This site on 4-carboxymethyl-4-methylbutenolide mutase from Pseudomonas reinekei poses a problem of mixed chemistry. Its helices and an adjoining loop and strand set hydrophobic side chains among charged and polar groups, so a binder must cover the greasy patches without stranding polar atoms away from water. Every structure and effect on binding described here comes from a predictive model, not from measurement.

Target sequence: MIRILYLLVKPESMSHEQFRKECVVHFQMSAGMPGLHKYEVRLVAGNPTDTHVPYLDVGRIDAIGECWFASEEQYQVYMESDIRKAWFEHGKYFIGQLKPFVTEELV

Starting antibody Fv: VH: EVQLVQSGAEVKKPGSSVKVSCKASGGSFSRSKISWVRQAPGQGLEWMGGIILKFRVLNYAQKFQGRVTITADESTSTAYMELSSLRSEDTAVYYCARAGLNGENGAGLQPSWGQGTLVTVSS VL: NFMLTQPHSVSESPGKTVTISCTRSSGSSLFFPAYWYQQRPGSAPTTVIYRYDKRPSGVPDRFSGSIDSSSNSASLTISGLKTEDEADYYCQSDDFYEFYMVFGGGTKLTVL

Predicted structure:
């Protein structure tokens, strides 16, 4: 399973209420997406206090998204899909900044 | 397999109300979009409204606003549609339809339809 | 608030191919989620295409769906027509902001 994690920062001009709404729309659009196994999105509700390690200073993060792909072939199906391209156009509308991570399962 | 079983046919007088039930089995009820769709004799499919429990969304078609009430009981996996102030034009087969919200490999995303409930409004 | 327009009827001979169109009225949505339902007389609708082009298990592969977002249209194509395909066909789409479902008027397919 290939998993890509995304940090999302809303556009400055967009309210948190509107951003939440757009995240739900983006999730609904993802259903049945060619090549995509699963999509999840979580809003950042806050940061824990009282930690034993220094916090990483990354600025405000508004949401965390994740895409799963069953194989490299399915990832290529997804990347070539016009439906995925339309999904990304919606992403450009409601995501101000994006940081992707390709991850590897350790445990 | 998702199965939807609706309550039986009803005969109603103008001005009364009807409440149709739709019991789902299989799949996650709370992570479902439940829609109510009616079909008058010889006519097409007409969306009446729908509910998504996970998102706490409830919406009605403008035509039925004020006459329709859609509810759901999560503990019994049952959705309900109540239509008030019945008129002869409300004679139709009433369907529930269910689709899951999960994007996991498309599983459960296809709409499943109940068998339909005939409601006849006559004087 | 959009409408879906389908032809009232189409007909074709067994073994041939038919395409049923579904055109969304005005609106600038880049995203056109489309579903297709088959309904035989006296029966509930059944899903033949969902979420653009996906086929439920048990639906023959001679049923296919396509989307043309630039023309705001969706199509159901049935190849190798059989007499059992004679039915009413409805397209349907969603509005994800207001959670509306919109149905086309339906198309009666006759297999001659």
């Amino acid at each position: 399973m290939i998993r890509i994690l995304y940090l999302l920062v809303k556009p400055e001009s967009m309210s948190h209420e509107q951003f939440r709404k757009e995240c739900v729309v983006h999730f609904q659009m993802s259903a049945g997406m060619p090549g995509l196994h699963k999509y999840e999105v979580r809003l950042v509700a806050g940061n824990p206090t009282d930690t034993h390690v220094p916090y990483l200073d990354v600025g405000r993060i508004d949401a965390i998204g994740e895409c799963w792909f069953a194989s490299e072939e399915q990832y290529q199906v997804y990347m070539e899909s016009d439906i995925r391209k339309a999904w990304f156009e919606h992403g450009k509308y409601f995501i101000g900044q994006l940081k992707p991570f390709v991850t590897e399962e350790l445990v | 397999e998702v199965q939807l079983v609706q309550s039986g046919a009803e005969v109603k007088k103008p001005g009364s109300s009807v409440k149709v039930s739709c019991k789902a089995s299989g799949g996650s009820f709370s992570r479902s979009k439940i829609s109510w769709v009616r079909q008058a004799p010889g006519q097409g499919l007409e969306w009446m409204g729908g509910i998504i429990l996970k998102f706490r969304v409830l919406n009605y078609a403008q035509k039925f606003q004020g006459r329709v009430t859609i509810t759901a009981d999560e503990s019994t996996s049952t959705a309900y549609m109540e239509l008030s102030s019945l008129r002869s034009e409300d004679t139709a087969v009433y369907y529930c339809a269910r689709a899951g919200l999960n994007g996991e490999n498309g599983a459960g995303l296809q709409p499943s339809w109940g068998q339909g409930t005939l409601v006849t409004v006559s004087s | 608030n959009f409408m879906l327009t389908q032809p009232h009827s189409v007909s074709e001979s067994p073994g041939k191919t038919v395409t049923i169109s579904c055109t969304r009225s005005s609106g600038s949505s880049l995203f056109f989620p489309a579903y297709w339902y088959q309904q035989r007389p006296g029966s509930a609708p059944t899903t033949v295409i969902y979420r653009y082009d996906k086929r439920p298990s048990g639906v023959p592969d001679r049923f296919s769906g396509s989307i043309d977002s630039s023309s705001n249209s969706a199509s159901l194509t049935i190849s190798g027509l059989k007499t059992e395909d004679e039915a009413d066909y409805y397209c349907q789409s969603d509005d994800f902001y207001e959670f509306y479902m919109v149905f086309g008027g339906g198309t009666k397919l006759t297999v001659l």

H: and L: mark the antibody's heavy and light chains, and unprefixed residues belong to the target. Numbering runs sequentially along each chain.

## Round 1: Across the heavy loops

H:K33A/F55L/N102P is probably a poorer predicted binder than the start and is dropped. Proline brings CDR-H3 against F27, S30 and A31, leucine keeps the phenylalanine's partners, and H:33 makes no lasting contact either way. However, H:N105 loses its backbone hydrogen bond to H37, as does L:F96 to Q28. These losses may outweigh the new packing, but no single edit can be blamed.

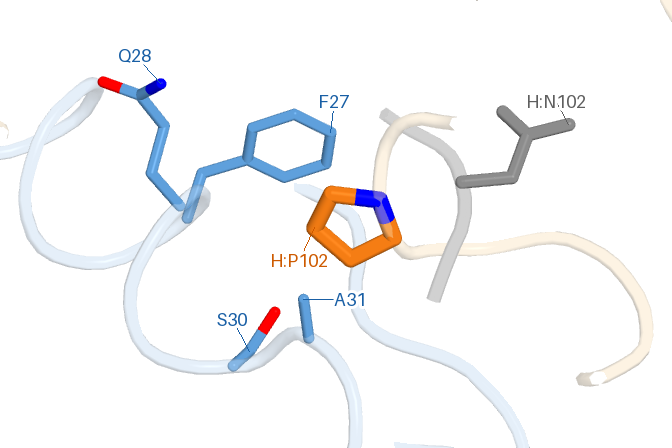
H:N102P beside F27, Q28, S30 and A31, with the old side chain gray, the new one orange and target residues blue. These views use one predicted model apiece and draw its polar contacts as dashes; the text counts only contacts that most of the models share.

## Round 2: CDR-L1 and CDR-L2

With L:L30G/K54E, computed binding stays about level, so the starting design stands. Leucine leaned on E89, whereas glycine only grazes D82, I83 and A86. Glutamate gives up the lysine's hydrogen bond to the G32 backbone, and the salt bridge from H:E104 to K38 also disappears, at little apparent cost.

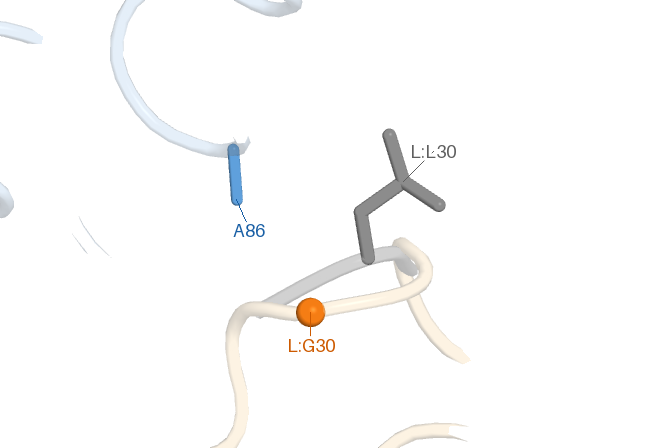
L:L30G near A86, with the old binder overlaid on the new pose.

## Round 3: Acid to amide

H:E104N leaves predicted affinity essentially unchanged and is not kept. In CDR-H3, asparagine rests against H37 and K38 but cannot form the glutamate's salt bridge. Exposed ion pairs often contribute little because water competes for both charges, which may apply here.

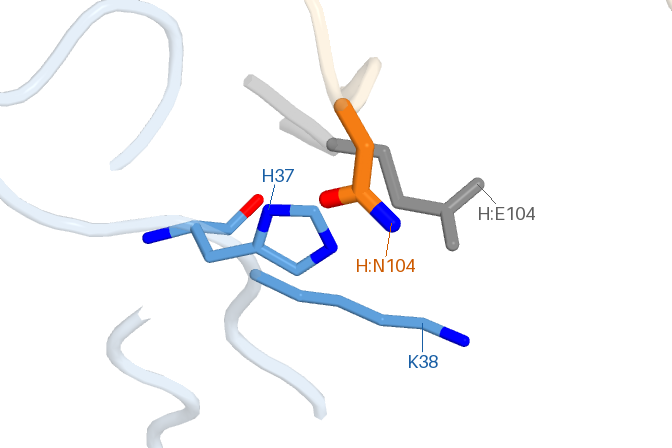
H:E104N beside H37 and K38.

## Round 4: A charge reversal

L:K54E alone is about as likely to bind, by the model, and is set aside. Contact between L:54 and G32 again vanishes, along with the CDR-H3 bonds to H37 and K38. New contacts may compensate: H:L101 meets F27, H:N102 meets S30, and L:Y52 meets G32.

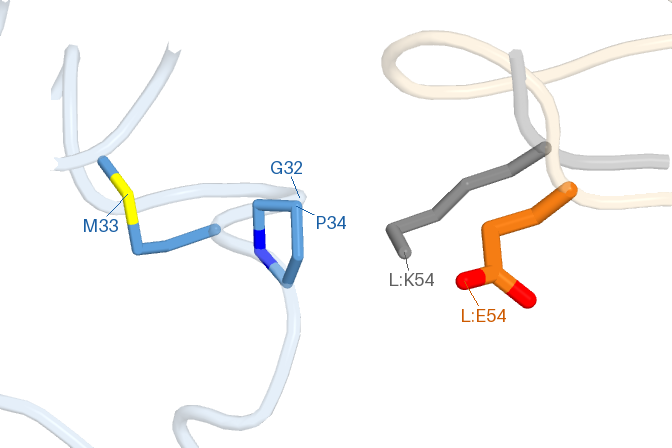
L:K54E near G32, M33 and P34.

## Round 5: Aromatic to aliphatic

H:F55L increases predicted affinity slightly and gives the best design so far. The CDR-H2 phenylalanine covered V24, F27 and Q28, while leucine reaches only V24. Elsewhere, L:Y97 gains a hydrogen bond to H90. The smaller side chain may let the other loops settle more comfortably.

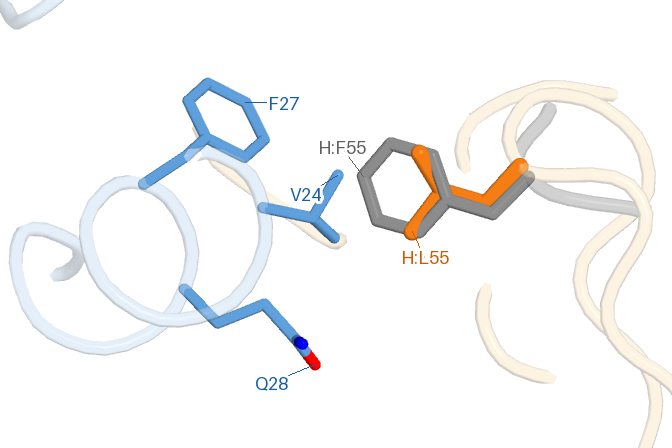
H:F55L with V24, F27 and Q28.

## Round 6: Both CDR3 loops

Adding H:N102P/L:Y100Q raises computed binding slightly, and both edits carry forward. Asparagine had come to touch F27; proline spans F27, Q28 and A31, although H:L55 leaves V24 and H:N105 loses its bond to H37. Proline's nonpolar ring plausibly suits this patch while stiffening the loop. L:100 has no persistent contact before or after, but an indirect contribution cannot be excluded.

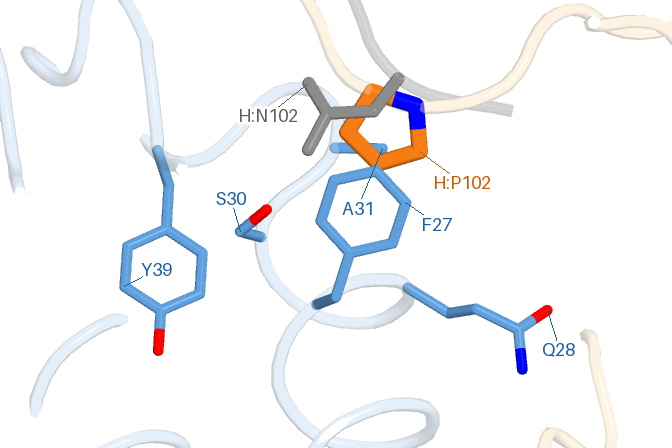
H:N102P among F27, Q28, S30, A31 and Y39.

## Round 7: Polar groups on both chains

H:S28N/L:K54E/L:Y97F is predicted to bind far more weakly and is discarded. In CDR-L3, tyrosine hydrogen-bonded to E22 and H90. Phenylalanine lacks the hydroxyl and retains only contact with V25, and the antibody shifts on the target. Since H:28 stays off the interface and L:K54E was neutral earlier, the missing hydroxyl is the leading suspect, though it is not tested alone.

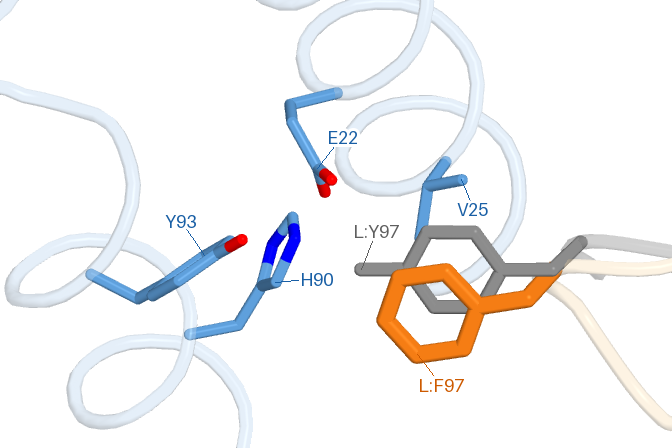
L:Y97F with E22, V25, H90 and Y93.

## Round 8: A proline in CDR-L1

L:P33L makes no real difference to predicted affinity, and the round 6 design remains. Proline had no regular partner, while leucine brushes A31 and G32. L:F31 and L:Y52 gain interactions with G32, perhaps offset as L:R51 loses its packing there and H:E104 parts from K38.

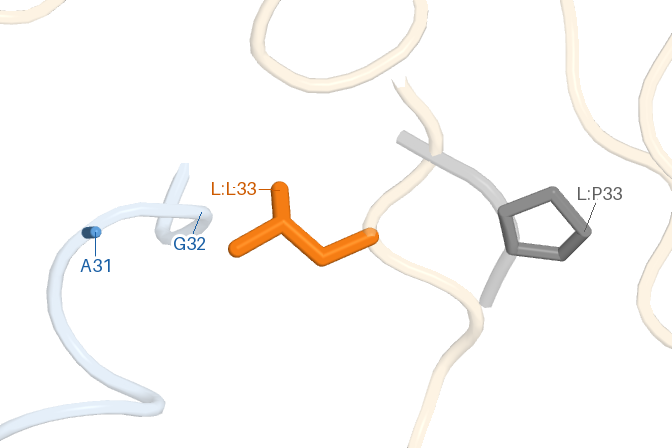
L:P33L near A31 and G32, with the old binder overlaid on the new pose.

## Round 9: Along CDR-L1

L:S28N/L30G/P33L is predicted to bind more tightly and becomes the best design so far. L:L30, by now against M29 and H90, gives way to a glycine that skims D82, I83 and A86. From previously disengaged positions, L:N28 just reaches A86, and L:L33 grazes Q28 and A31. Such faint contacts do not explain the gain. Because L:L30G and L:P33L each appeared in neutral rounds, the cause may be the asparagine or a joint change in loop shape.

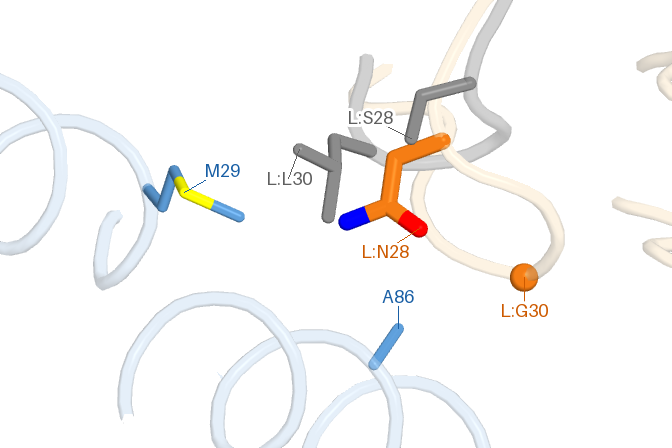
L:L30G and L:S28N near M29 and A86, with the old binder overlaid on the new pose.

## Round 10: Amide to amine

Computed binding falls sharply with L:N28K, so asparagine stays. Lysine loses the light touch on A86, the pose moves, and L:Y52 comes away from G32. So small a direct contact hardly accounts for the drop. The position may instead influence loop shape, or tolerate a long, charged side chain poorly.

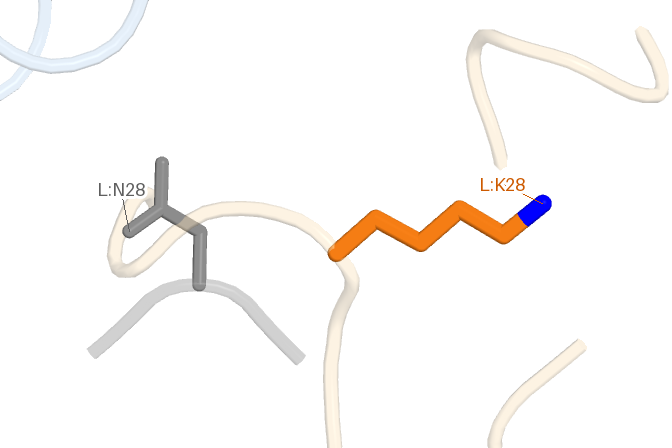
L:N28K, with the old binder overlaid on the new pose and no target residue close enough to draw.

## Round 11: An alanine and two acids

H:P102A/H:N105D/L:K54E is probably less likely to bind, by the model, and is not adopted. Alanine only skirts S30, A31 and H37, where proline sat snugly on F27, Q28 and A31. The acids lose their predecessors' marginal contacts, H:105 with H37 and L:54 with G32. Losing the proline ring is a plausible cause, and a new salt bridge from H:R31 to E40 does not appear to make up for it.

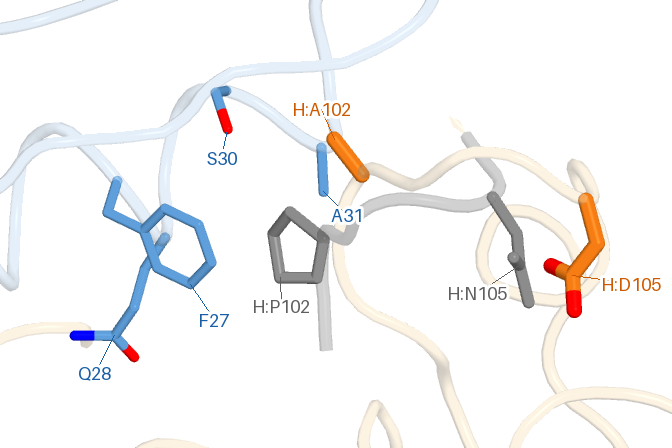
H:P102A and H:N105D with F27, Q28, S30 and A31.

## Round 12: A glycine in CDR-H3

Predicted affinity decreases with H:G103L, and glycine is retained. Both residues lie at the fringe of H37 and K38, so the added bulk finds little to cover. H:L109 gains A31, but H:P102 loses Q28. Glycine may allow a backbone turn that seats the neighboring proline.

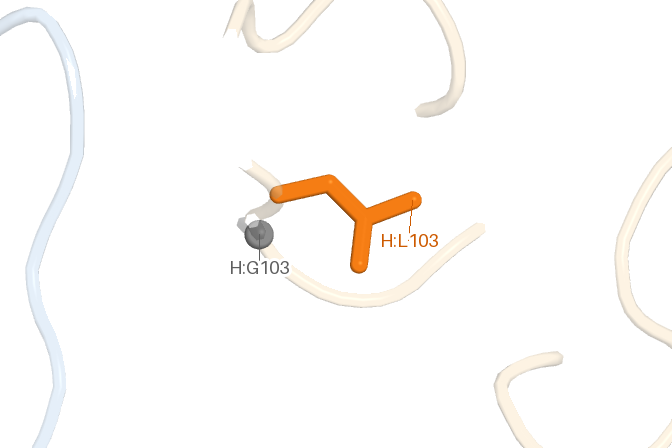
H:G103L, with no target residue close enough to draw.

## Round 13: Nonpolar replacements

H:K33A/H:G106I/L:Y97F is a far poorer predicted binder and is rejected. The model cannot place this antibody reliably, so there are no new contacts to interpret. Beforehand, only L:Y97 among these residues held the target, through E22 and V25. Its hydroxyl is again suspect, but either heavy-chain edit could also disturb a loop.

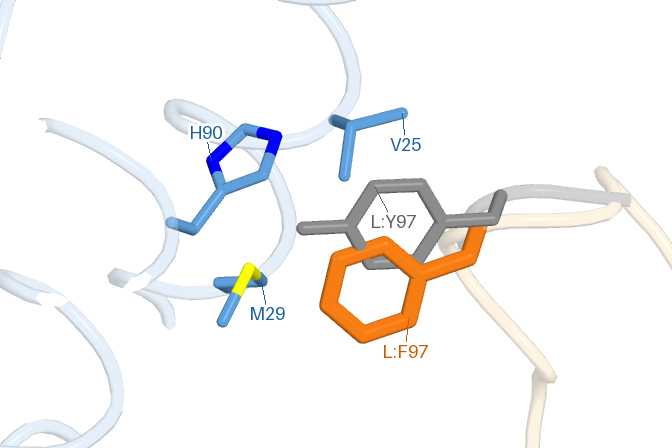
L:Y97F near V25, M29 and H90, with the old binder overlaid on the new pose.

## Round 14: Histidine and lysine

L:G30H/Y52K sends computed binding far down, and neither edit is kept. Histidine presses against D82, I83 and A86, which glycine merely skimmed. In CDR-L2, tyrosine covered G32 and I83, whereas lysine scarcely reaches I83. L:F31 also loses I83, and both H:P102 and L:F96 lose interactions with Q28. Crowding by histidine, a charge beside hydrophobic I83, or both could be responsible.

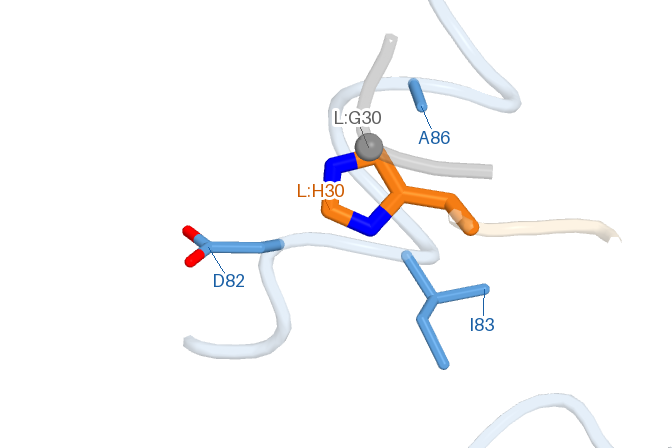
L:G30H beside D82, I83 and A86.

## Round 15: Larger hydrophobic side chains

H:E104W/L:S29L is predicted to bind more weakly and is left behind. Tryptophan lies against F27, whereas glutamate hovered near H37 and K38. Leucine reaches M29 and H90, which serine did not. However, the pose shifts: L:F32 replaces L:F31 on M29 and I83, and L:Y52 leaves G32. The new packing seems to displace a more favorable arrangement.

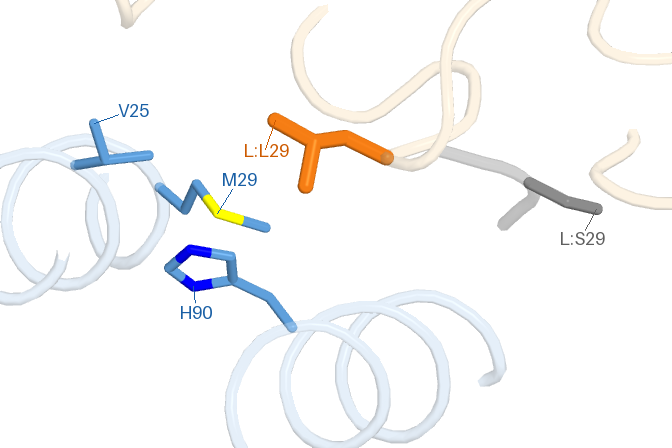
L:S29L near V25, M29 and H90, with the old binder overlaid on the new pose.

## What the predictions favor

The best design overall comes from round 9 and carries H:F55L/N102P and L:S28N/L30G/P33L/Y100Q. It is predicted to bind far more tightly than the start, with moderate confidence in the modelled interface.

Final sequence: VH: EVQLVQSGAEVKKPGSSVKVSCKASGGSFSRSKISWVRQAPGQGLEWMGGIILKLRVLNYAQKFQGRVTITADESTSTAYMELSSLRSEDTAVYYCARAGLPGENGAGLQPSWGQGTLVTVSS VL: NFMLTQPHSVSESPGKTVTISCTRSSGNSGFFLAYWYQQRPGSAPTTVIYRYDKRPSGVPDRFSGSIDSSSNSASLTISGLKTEDEADYYCQSDDFYEFQMVFGGGTKLTVL

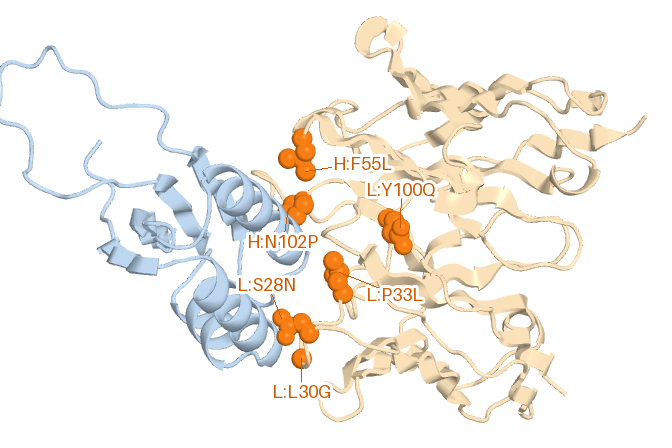
The final complex, with the target pale blue, the binder pale orange and side chains that differ from the start shown as orange spheres.

The predictions favor an interface carried largely by light-chain aromatics. L:F96, L:Y97 and L:F99 cover the helix from E22 to M29, with hydrogen bonds from the tyrosine to E22 and from the L:F96 backbone to Q28. L:F31 bridges M29, I83 and A86, while L:Y52 and framework residue L:I67 also meet I83, and L:R51 lies over A31 and G32. The heavy chain contributes nonpolar packing around F27 through H:L101 and H:P102.

Around this core, the model prefers glycine at H:103, leucine over phenylalanine at H:55, and the combination of L:N28, L:G30 and L:L33. It disfavors lysine at L:28 and leucine at H:103. Combined edits also argue, less directly, against removing the L:Y97 hydroxyl, replacing L:Y52 with lysine, or adding bulk at L:29, L:30 and H:104. The salt bridge to K38 and the L:K54 bond to G32 appear dispensable, and extra contacts bring no predicted benefit when they unseat the aromatic core.